A two-helix minibinder against ribosome-binding factor A

The target was ribosome-binding factor A from the Patescibacteria group, a protein that helps the small ribosomal subunit mature. Its site combined strands, neighboring loops and flanking helices, and the binder was a 68-residue miniprotein.

Target sequence: MAKKRIERLEEFILEELGLIIRKEFDDPTSSFISLTQVRLGSDLTQATVYISIFPDKHKNQVIDRLNRAHGFLQAKLYQRMSTYNLPKLYFKYDPSIAQSARINQLIEKNKEEK

Starting binder sequence: SKYRRFLRVYRSFLEWYRNYRRWVLEKMRRGEASEEEVRLLRQFGEFVESLEEVVARLRRLERAAQQQ

Co-folded model of the target and the binder:
Amino acid sequence: MAKKRIERLEEFILEELGLIIRKEFDDPTSSFISLTQVRLGSDLTQATVYISIFPDKHKNQVIDRLNRAHGFLQAKLYQRMSTYNLPKLYFKYDPSIAQSARINQLIEKNKEEK
Amino acid sequence: SKYRRFLRVYRSFLEWYRNYRRWVLEKMRRGEASEEEVRLLRQFGEFVESLEEVVARLRRLERAAQQQ
């Protein structure tokens, strides 16, 4: 039961934090930002938030902005939660989406070159 | 699942891309779009196409696994 409770909290944070970031982080240099996964620590005091970013040349700047803003983001998330146990947020880049697209492009290129 | 996670990001990117495209096209109509904004719009469109191909490939693999 603890596993399913943790998963539900992870999904709640993913959905609500996604809405908050979409509303509050408008990037006119035009990086796409999407939350891919939330992982809670086993003691529920920390949450790692994985972020997909494209184009990824700005990924470090975006991740740094989000981590510097964690207090603001936690305050916004707190307003939407009914509990007092809000984990500290840490943001990390998730390369998996861009890597999957690049691998597919290489596969399609090889088919055309035969 | 990795497939479901990939689909979530793909759908989010499509929605974001449609808004970005609308925003850039509006600026182009006013003569206010930068060359960088237009270039990025093309780059995002190509990325959407690549993601669509990955989605199609993953969907086929998932269906093949379910038939076992």
């Amino acid at each position: 039961m603890a596993k399913k409770r943790i998963e539900r909290l992870e999904e709640f944070i993913l959905e609500e934090l996604g809405l908050i970031i979409r509303k509050e982080f408008d990037d006119p240099t035009s990086s796409f930002i999407s939350l891919t996964q939330v992982r809670l620590g086993s003691d529920l005091t920390q949450a790692t938030v994985y972020i997909s970013i494209f184009p990824d040349k700005h990924k470090n700047q975006v991740i740094d902005r989000l981590n510097r803003a964690h207090g603001f983001l936690q305050a916004k998330l707190y307003q939407r939660m009914s509990t007092y146990n809000l984990p500290k947020l840490y943001f990390k880049y998730d390369p998996s989406i861009a890597q999957s697209a690049r691998i597919n492009q290489l596969i399609e290129k090889n088919k055309e070159e035969k | 699942s990795k497939y479901r996670r990939f689909l979530r990001v793909y759908r989010s990117f499509l929605e974001w891309y449609r808004n970005y495209r609308r925003w850039v096209l509006e600026k182009m109509r006013r003569g206010e779009a930068s060359e960088e904004e237009v270039r990025l719009l093309r780059q995002f469109g190509e990325f959407v196409e690549s993601l669509e191909e990955v989605v199609a490939r993953l969907r086929r693999l998932e269906r093949a696994a379910q038939q076992q």

The site offered nonpolar surface at F32, F54, I97 and A101, alongside polar and charged groups at R22, S34, T36, D94, S96 and N104. All structures and binding effects described here were computed, and none was measured. Each trial was compared with the working design, the best variant up to that point.

1. R5K replaced an arginine in the binder's first helix that lay against target T36 and Q37. The mutation was predicted to strengthen binding and was kept. Lysine stayed against target T36 and added a salt bridge to D94 and a hydrogen bond to S96, although binder V9 lost its contact with T36. The shorter side chain probably placed its charge better for these polar partners.

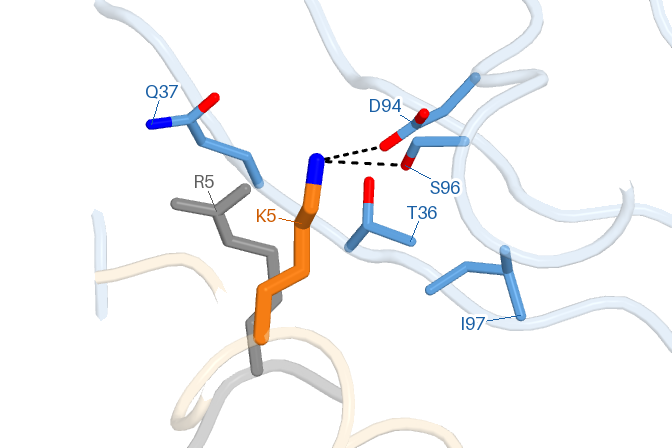
R5K is shown with the old side chain in gray, the new one in orange, and target T36, Q37, D94, S96 and I97 in blue. Only one of the repeated predictions is pictured each time, with dashes for its possible hydrogen bonds; a bond that most other predictions lack is treated as absent in the text.

2. F13M exchanged a first-helix phenylalanine that rested on target F32. The variant was a far poorer predicted binder and was set aside. It could not be placed reliably on the target, but a flexible methionine plausibly made a poor substitute for contact between two aromatic rings.

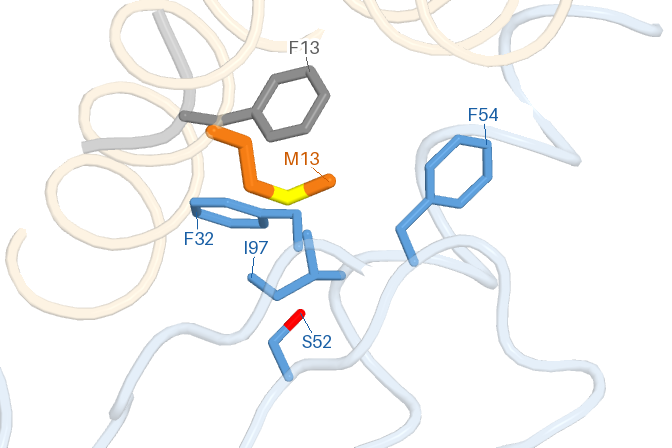
F13M is overlaid on the earlier design's pose, with target F32, S52, F54 and I97.

3. F47L and R57Y altered the second helix, where F47 touched target F54, A98 and A101, and R57 hydrogen-bonded to target N104. Together they were predicted to be harmful and were dropped. The binding arrangement was uncertain. Reduced nonpolar bulk, loss of the arginine's hydrogen bond, or both could have been responsible.

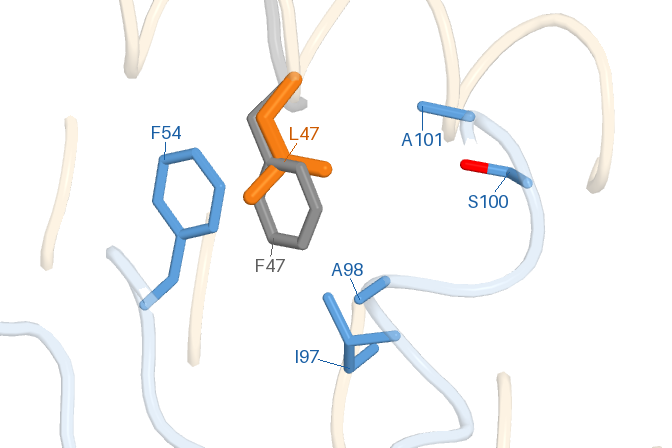
F47L is shown with target F54, I97, A98, S100 and A101.

4. F6D and E46Y changed a ring lying on target I97 and S100 and a glutamate that grazed target Q105. The pair was predicted to weaken binding greatly and was not kept. No dependable model of the complex emerged. A carboxylate beside target I97 would probably be costly to bury, but this trial could not separate the two mutations.

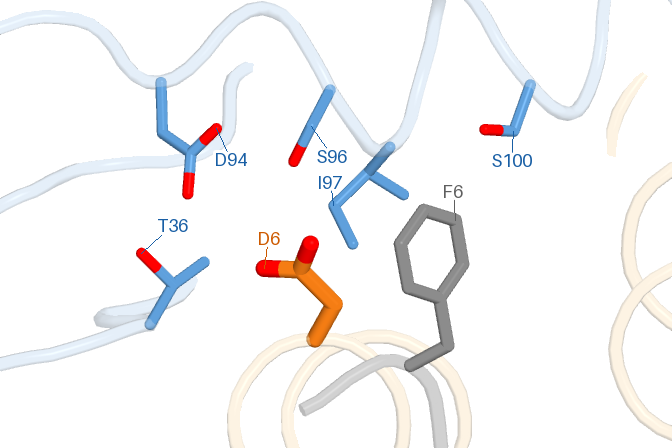
F6D is superimposed on the earlier design's pose, near target D94, S96, I97 and S100.

5. F6Y added a hydroxyl to the ring against target I97 and S100, while L40R replaced a second-helix leucine that brushed target S30 and P55. The combination was predicted to be harmless but offered no clear gain, so the working design stood. Y6 preserved the ring's contacts and hydrogen-bonded to target S100 and the S96 backbone, while R40 bonded to the backbone of target T29 and S30. These bonds may only have repaid the cost of displacing water.

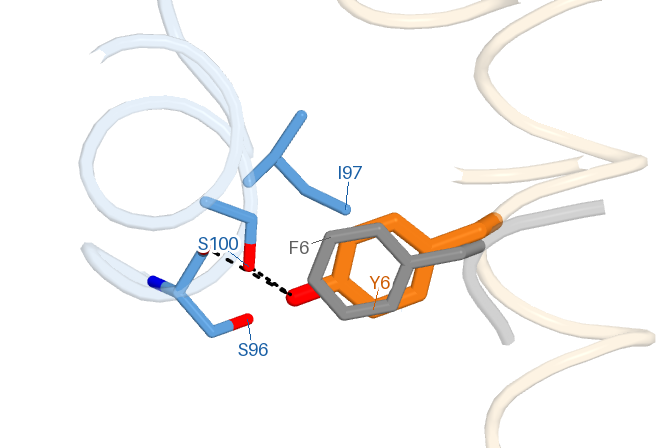
F6Y appears beside target S96, I97 and S100.

6. F44L shrank a second-helix side chain that sat against target F54 and P55. This gave a poorer predicted binder, and F44 stayed. Although the new contacts could not be established, leucine probably covered the target's phenylalanine and proline less well than a broad, flat ring did.

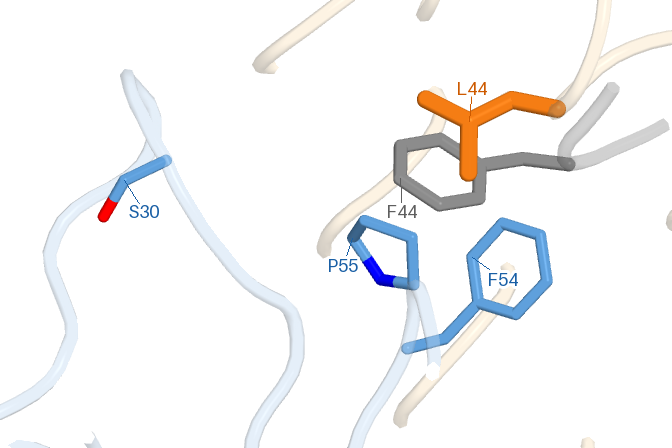
F44L is shown with target S30, F54 and P55.

7. K5R and F6Y changed neighbors: the lysine engaging target T36, D94 and S96, and the phenylalanine on target I97 and S100. They were predicted to weaken binding, and neither was retained. R5 only skimmed target T36 and Q37, as Y6 did S96 and I103. Binder Y10 gained contact with target I97, but the second helix lost contacts with target A98, S100 and N104. Loss of the lysine's polar bonds probably contributed, given trial 1, though a role for tyrosine could not be excluded.

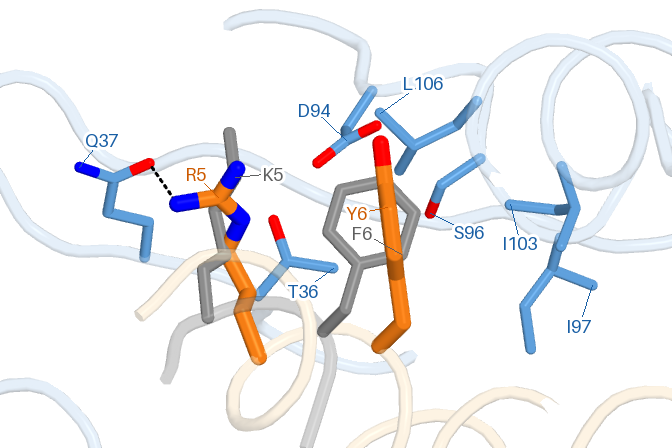
K5R and F6Y are shown among target T36, Q37, D94, S96, I97 and I103.

8. Q43N shortened a second-helix glutamine that leaned on target F54. The mutation was predicted to be harmful and was discarded. The variant had no well-defined placement. Because asparagine preserves the amide, the loss may have reflected insufficient reach toward the target's ring.

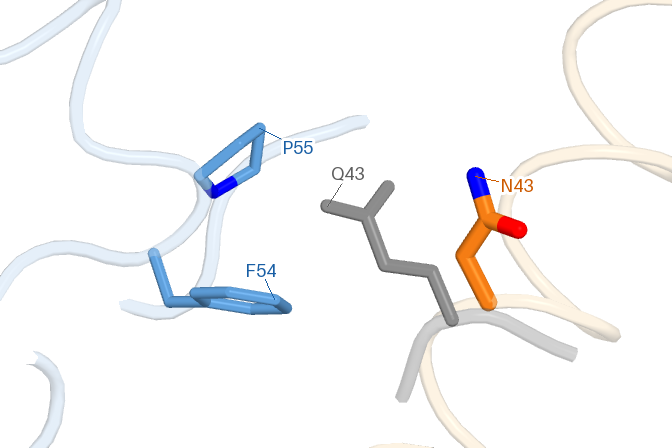
Q43N appears with target F54 and P55.

9. F6D, this time alone, replaced the ring that contacted target I97 and S100. The result was a far poorer predicted binder, and F6 remained. Again the complex could not be modelled with confidence. Aspartate was thus sufficient for a loss like that in trial 4, probably because it removed aromatic packing and brought charge to a nonpolar patch. The effect of E46Y remained unknown.

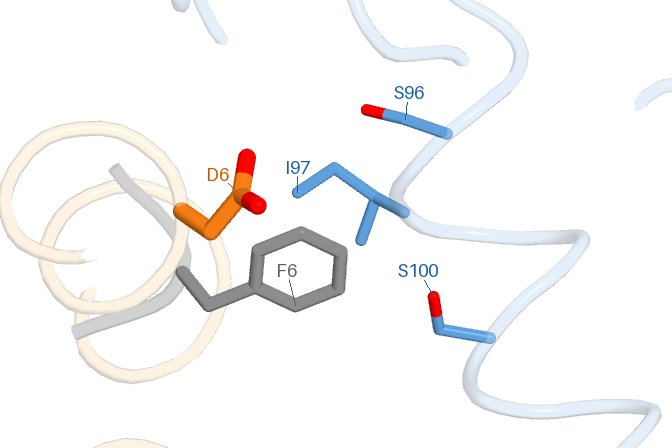
F6D is laid onto the earlier design's pose, beside target S96, I97 and S100.

10. E52R and E53G replaced two second-helix glutamates. E52 had no lasting target contact, whereas E53 hydrogen-bonded to target N104 but lay near the like charge of E108. The pair was predicted to be helpful, and both joined K5 in the working design. R52 found no steady partner, and G53 scarcely reached target N104. Elsewhere, binder K5 and V9 gained contacts with target I97 and S34, respectively, and binder S12 hydrogen-bonded to target R22. Relief of charge repulsion was a plausible reason, although neither mutation was tested alone.

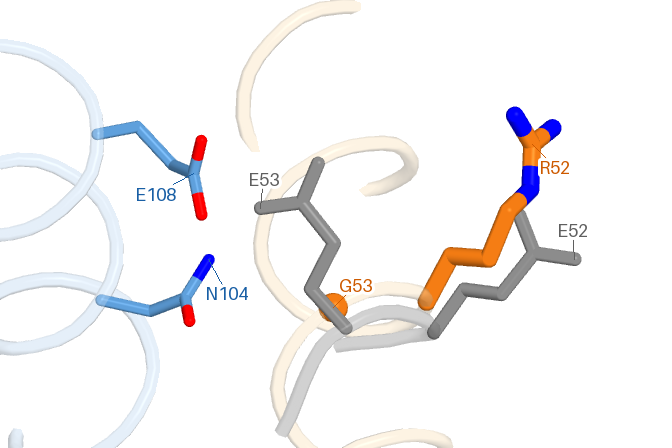
E53G and E52R are shown with target N104 and E108.

11. Q43D put an acid in place of the glutamine against target F54. It was predicted to be very harmful and was rejected. D43 hardly touched that ring, binder S12 lost its contacts with target R22 and F32, and binder V9 shifted from target S34 to T36. Together with Q43N, this suggested that shortening was unfavorable here and that negative charge added a further penalty.

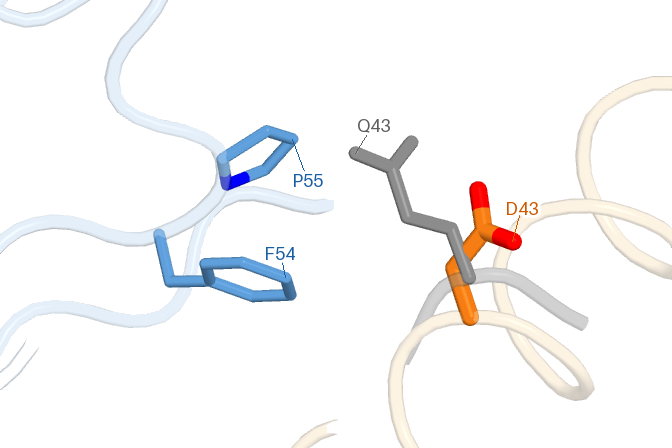
Q43D is drawn beside target F54 and P55.

12. L40H exchanged the leucine that now rested on target S30. The variant was a better predicted binder and became the working design. H40 made only glancing contact with target S30 and P55. Binder F6 gained contact with target S96, binder V9 moved from target S34 to T36, and binder S12 traded packing on target F32 for a hydrogen bond to S34. Binder K5 lost contact with target I97. The first helix may have settled more favorably, but histidine's own contacts did not explain the gain.

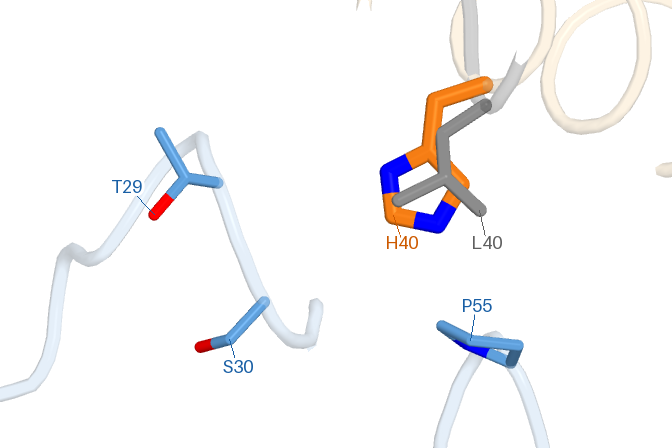
L40H is shown with target T29, S30 and P55.

13. V9M lengthened a first-helix side chain seated against target T36 and I97. It was predicted to weaken binding sharply, so valine was retained. No reliable bound arrangement was found. The space probably suited a compact residue, with methionine too long to fit without pushing the helix away.

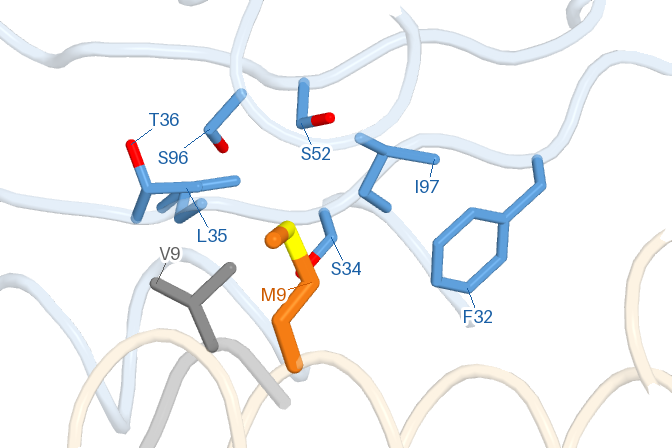
V9M appears among target F32, S34, T36, S52 and I97.

14. E46D and L51K altered a glutamate at the fringe of target Q105 and a second-helix leucine lying on target I97 and A101. Together they made a much poorer predicted binder and were not carried forward. The new contacts were unresolved. Burying lysine's charge against nonpolar residues seemed the likelier cost, but the two effects were not separated.

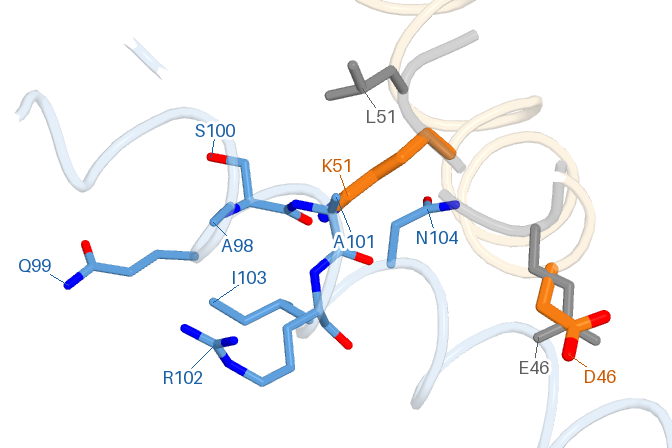
L51K and E46D are overlaid on the earlier design's pose, along target A98 through N104.

15. Y20I and F47Q removed a ring from each helix: Y20 had contacted target P28 and F32, and F47 target F54 and A101. The combination was predicted to be strongly harmful, and both rings stayed. The variant's position on the target was uncertain. Either the smaller isoleucine or the polar glutamine could have left nonpolar target surface poorly covered.

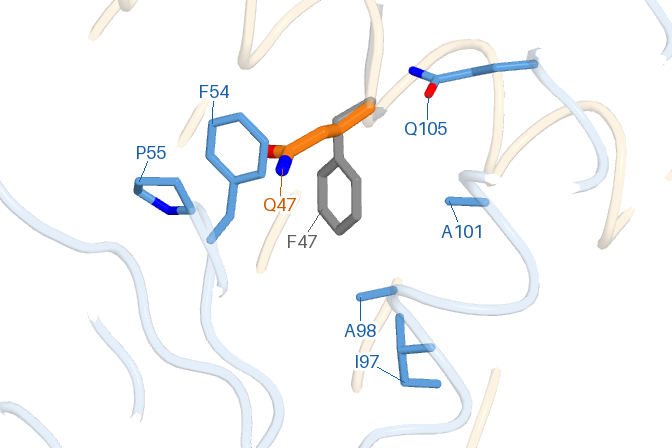
F47Q is superimposed on the earlier design's pose, with target F54, P55, I97, A98 and A101.

16. E15K reversed the charge of a first-helix glutamate that lay against target R22 and formed a salt bridge with it. The mutation was predicted to weaken binding greatly and was left out. K15 had no stable target contact. Binder V9 lost target T36, and binder S12 and F13 lost target S34, although binder F44 gained target P55. Turning attraction into repulsion probably loosened the first helix.

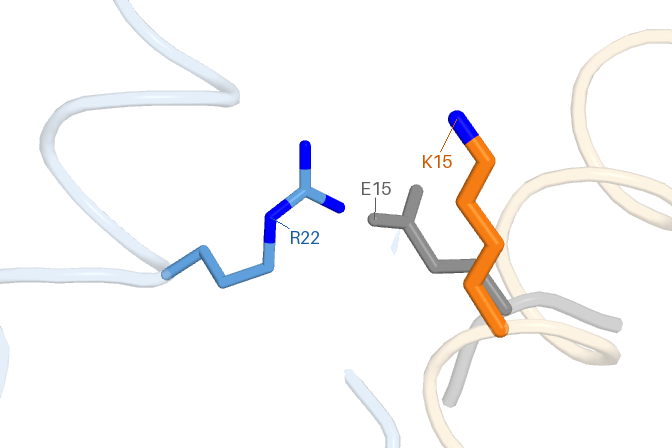
E15K is shown with target R22.

The best design overall carried R5K, L40H, E52R and E53G. It was a far better predicted binder than the start, and its interface was modelled with confidence.

Final binder sequence: SKYRKFLRVYRSFLEWYRNYRRWVLEKMRRGEASEEEVRHLRQFGEFVESLRGVVARLRRLERAAQQQ

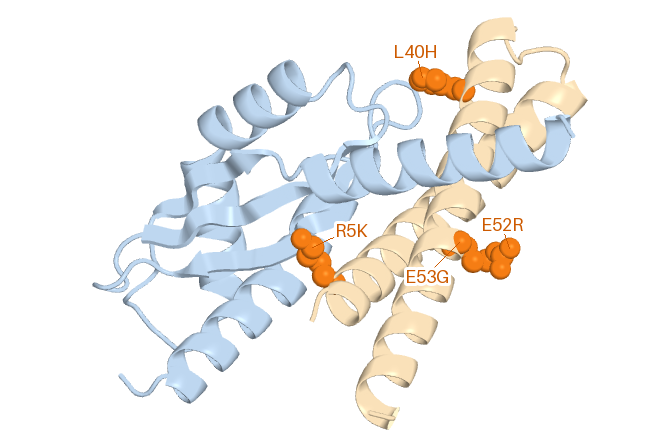
The whole final complex is shown with the target in pale blue, the binder in pale orange, and the side chains that differ from the start as orange spheres.

Against this target, the predictions favored an aromatic and aliphatic center drawn from both binder helices. Binder F13, W16, Y20 and F44 gathered around target F32, binder F44 and F47 covered target F54, and binder F6, V9 and L51 met target I97. The preferred side chains were rings at binder positions 6, 13 and 44, a compact valine at 9, and glutamine over shorter residues at 43. Support for keeping Y20, F47 and L51 came only from paired mutations, and W16 was never varied.

Around that center, the predictions favored complementary charge: lysine at binder position 5 for target D94, glutamate at 15 for target R22, and the arginine and glycine pair over glutamates at 52 and 53. Histidine was favored at 40 for less evident reasons. The changes to avoid were shrinking the central rings, lengthening residue 9, placing aspartate at 6 or 43, and facing target R22 with a positive charge.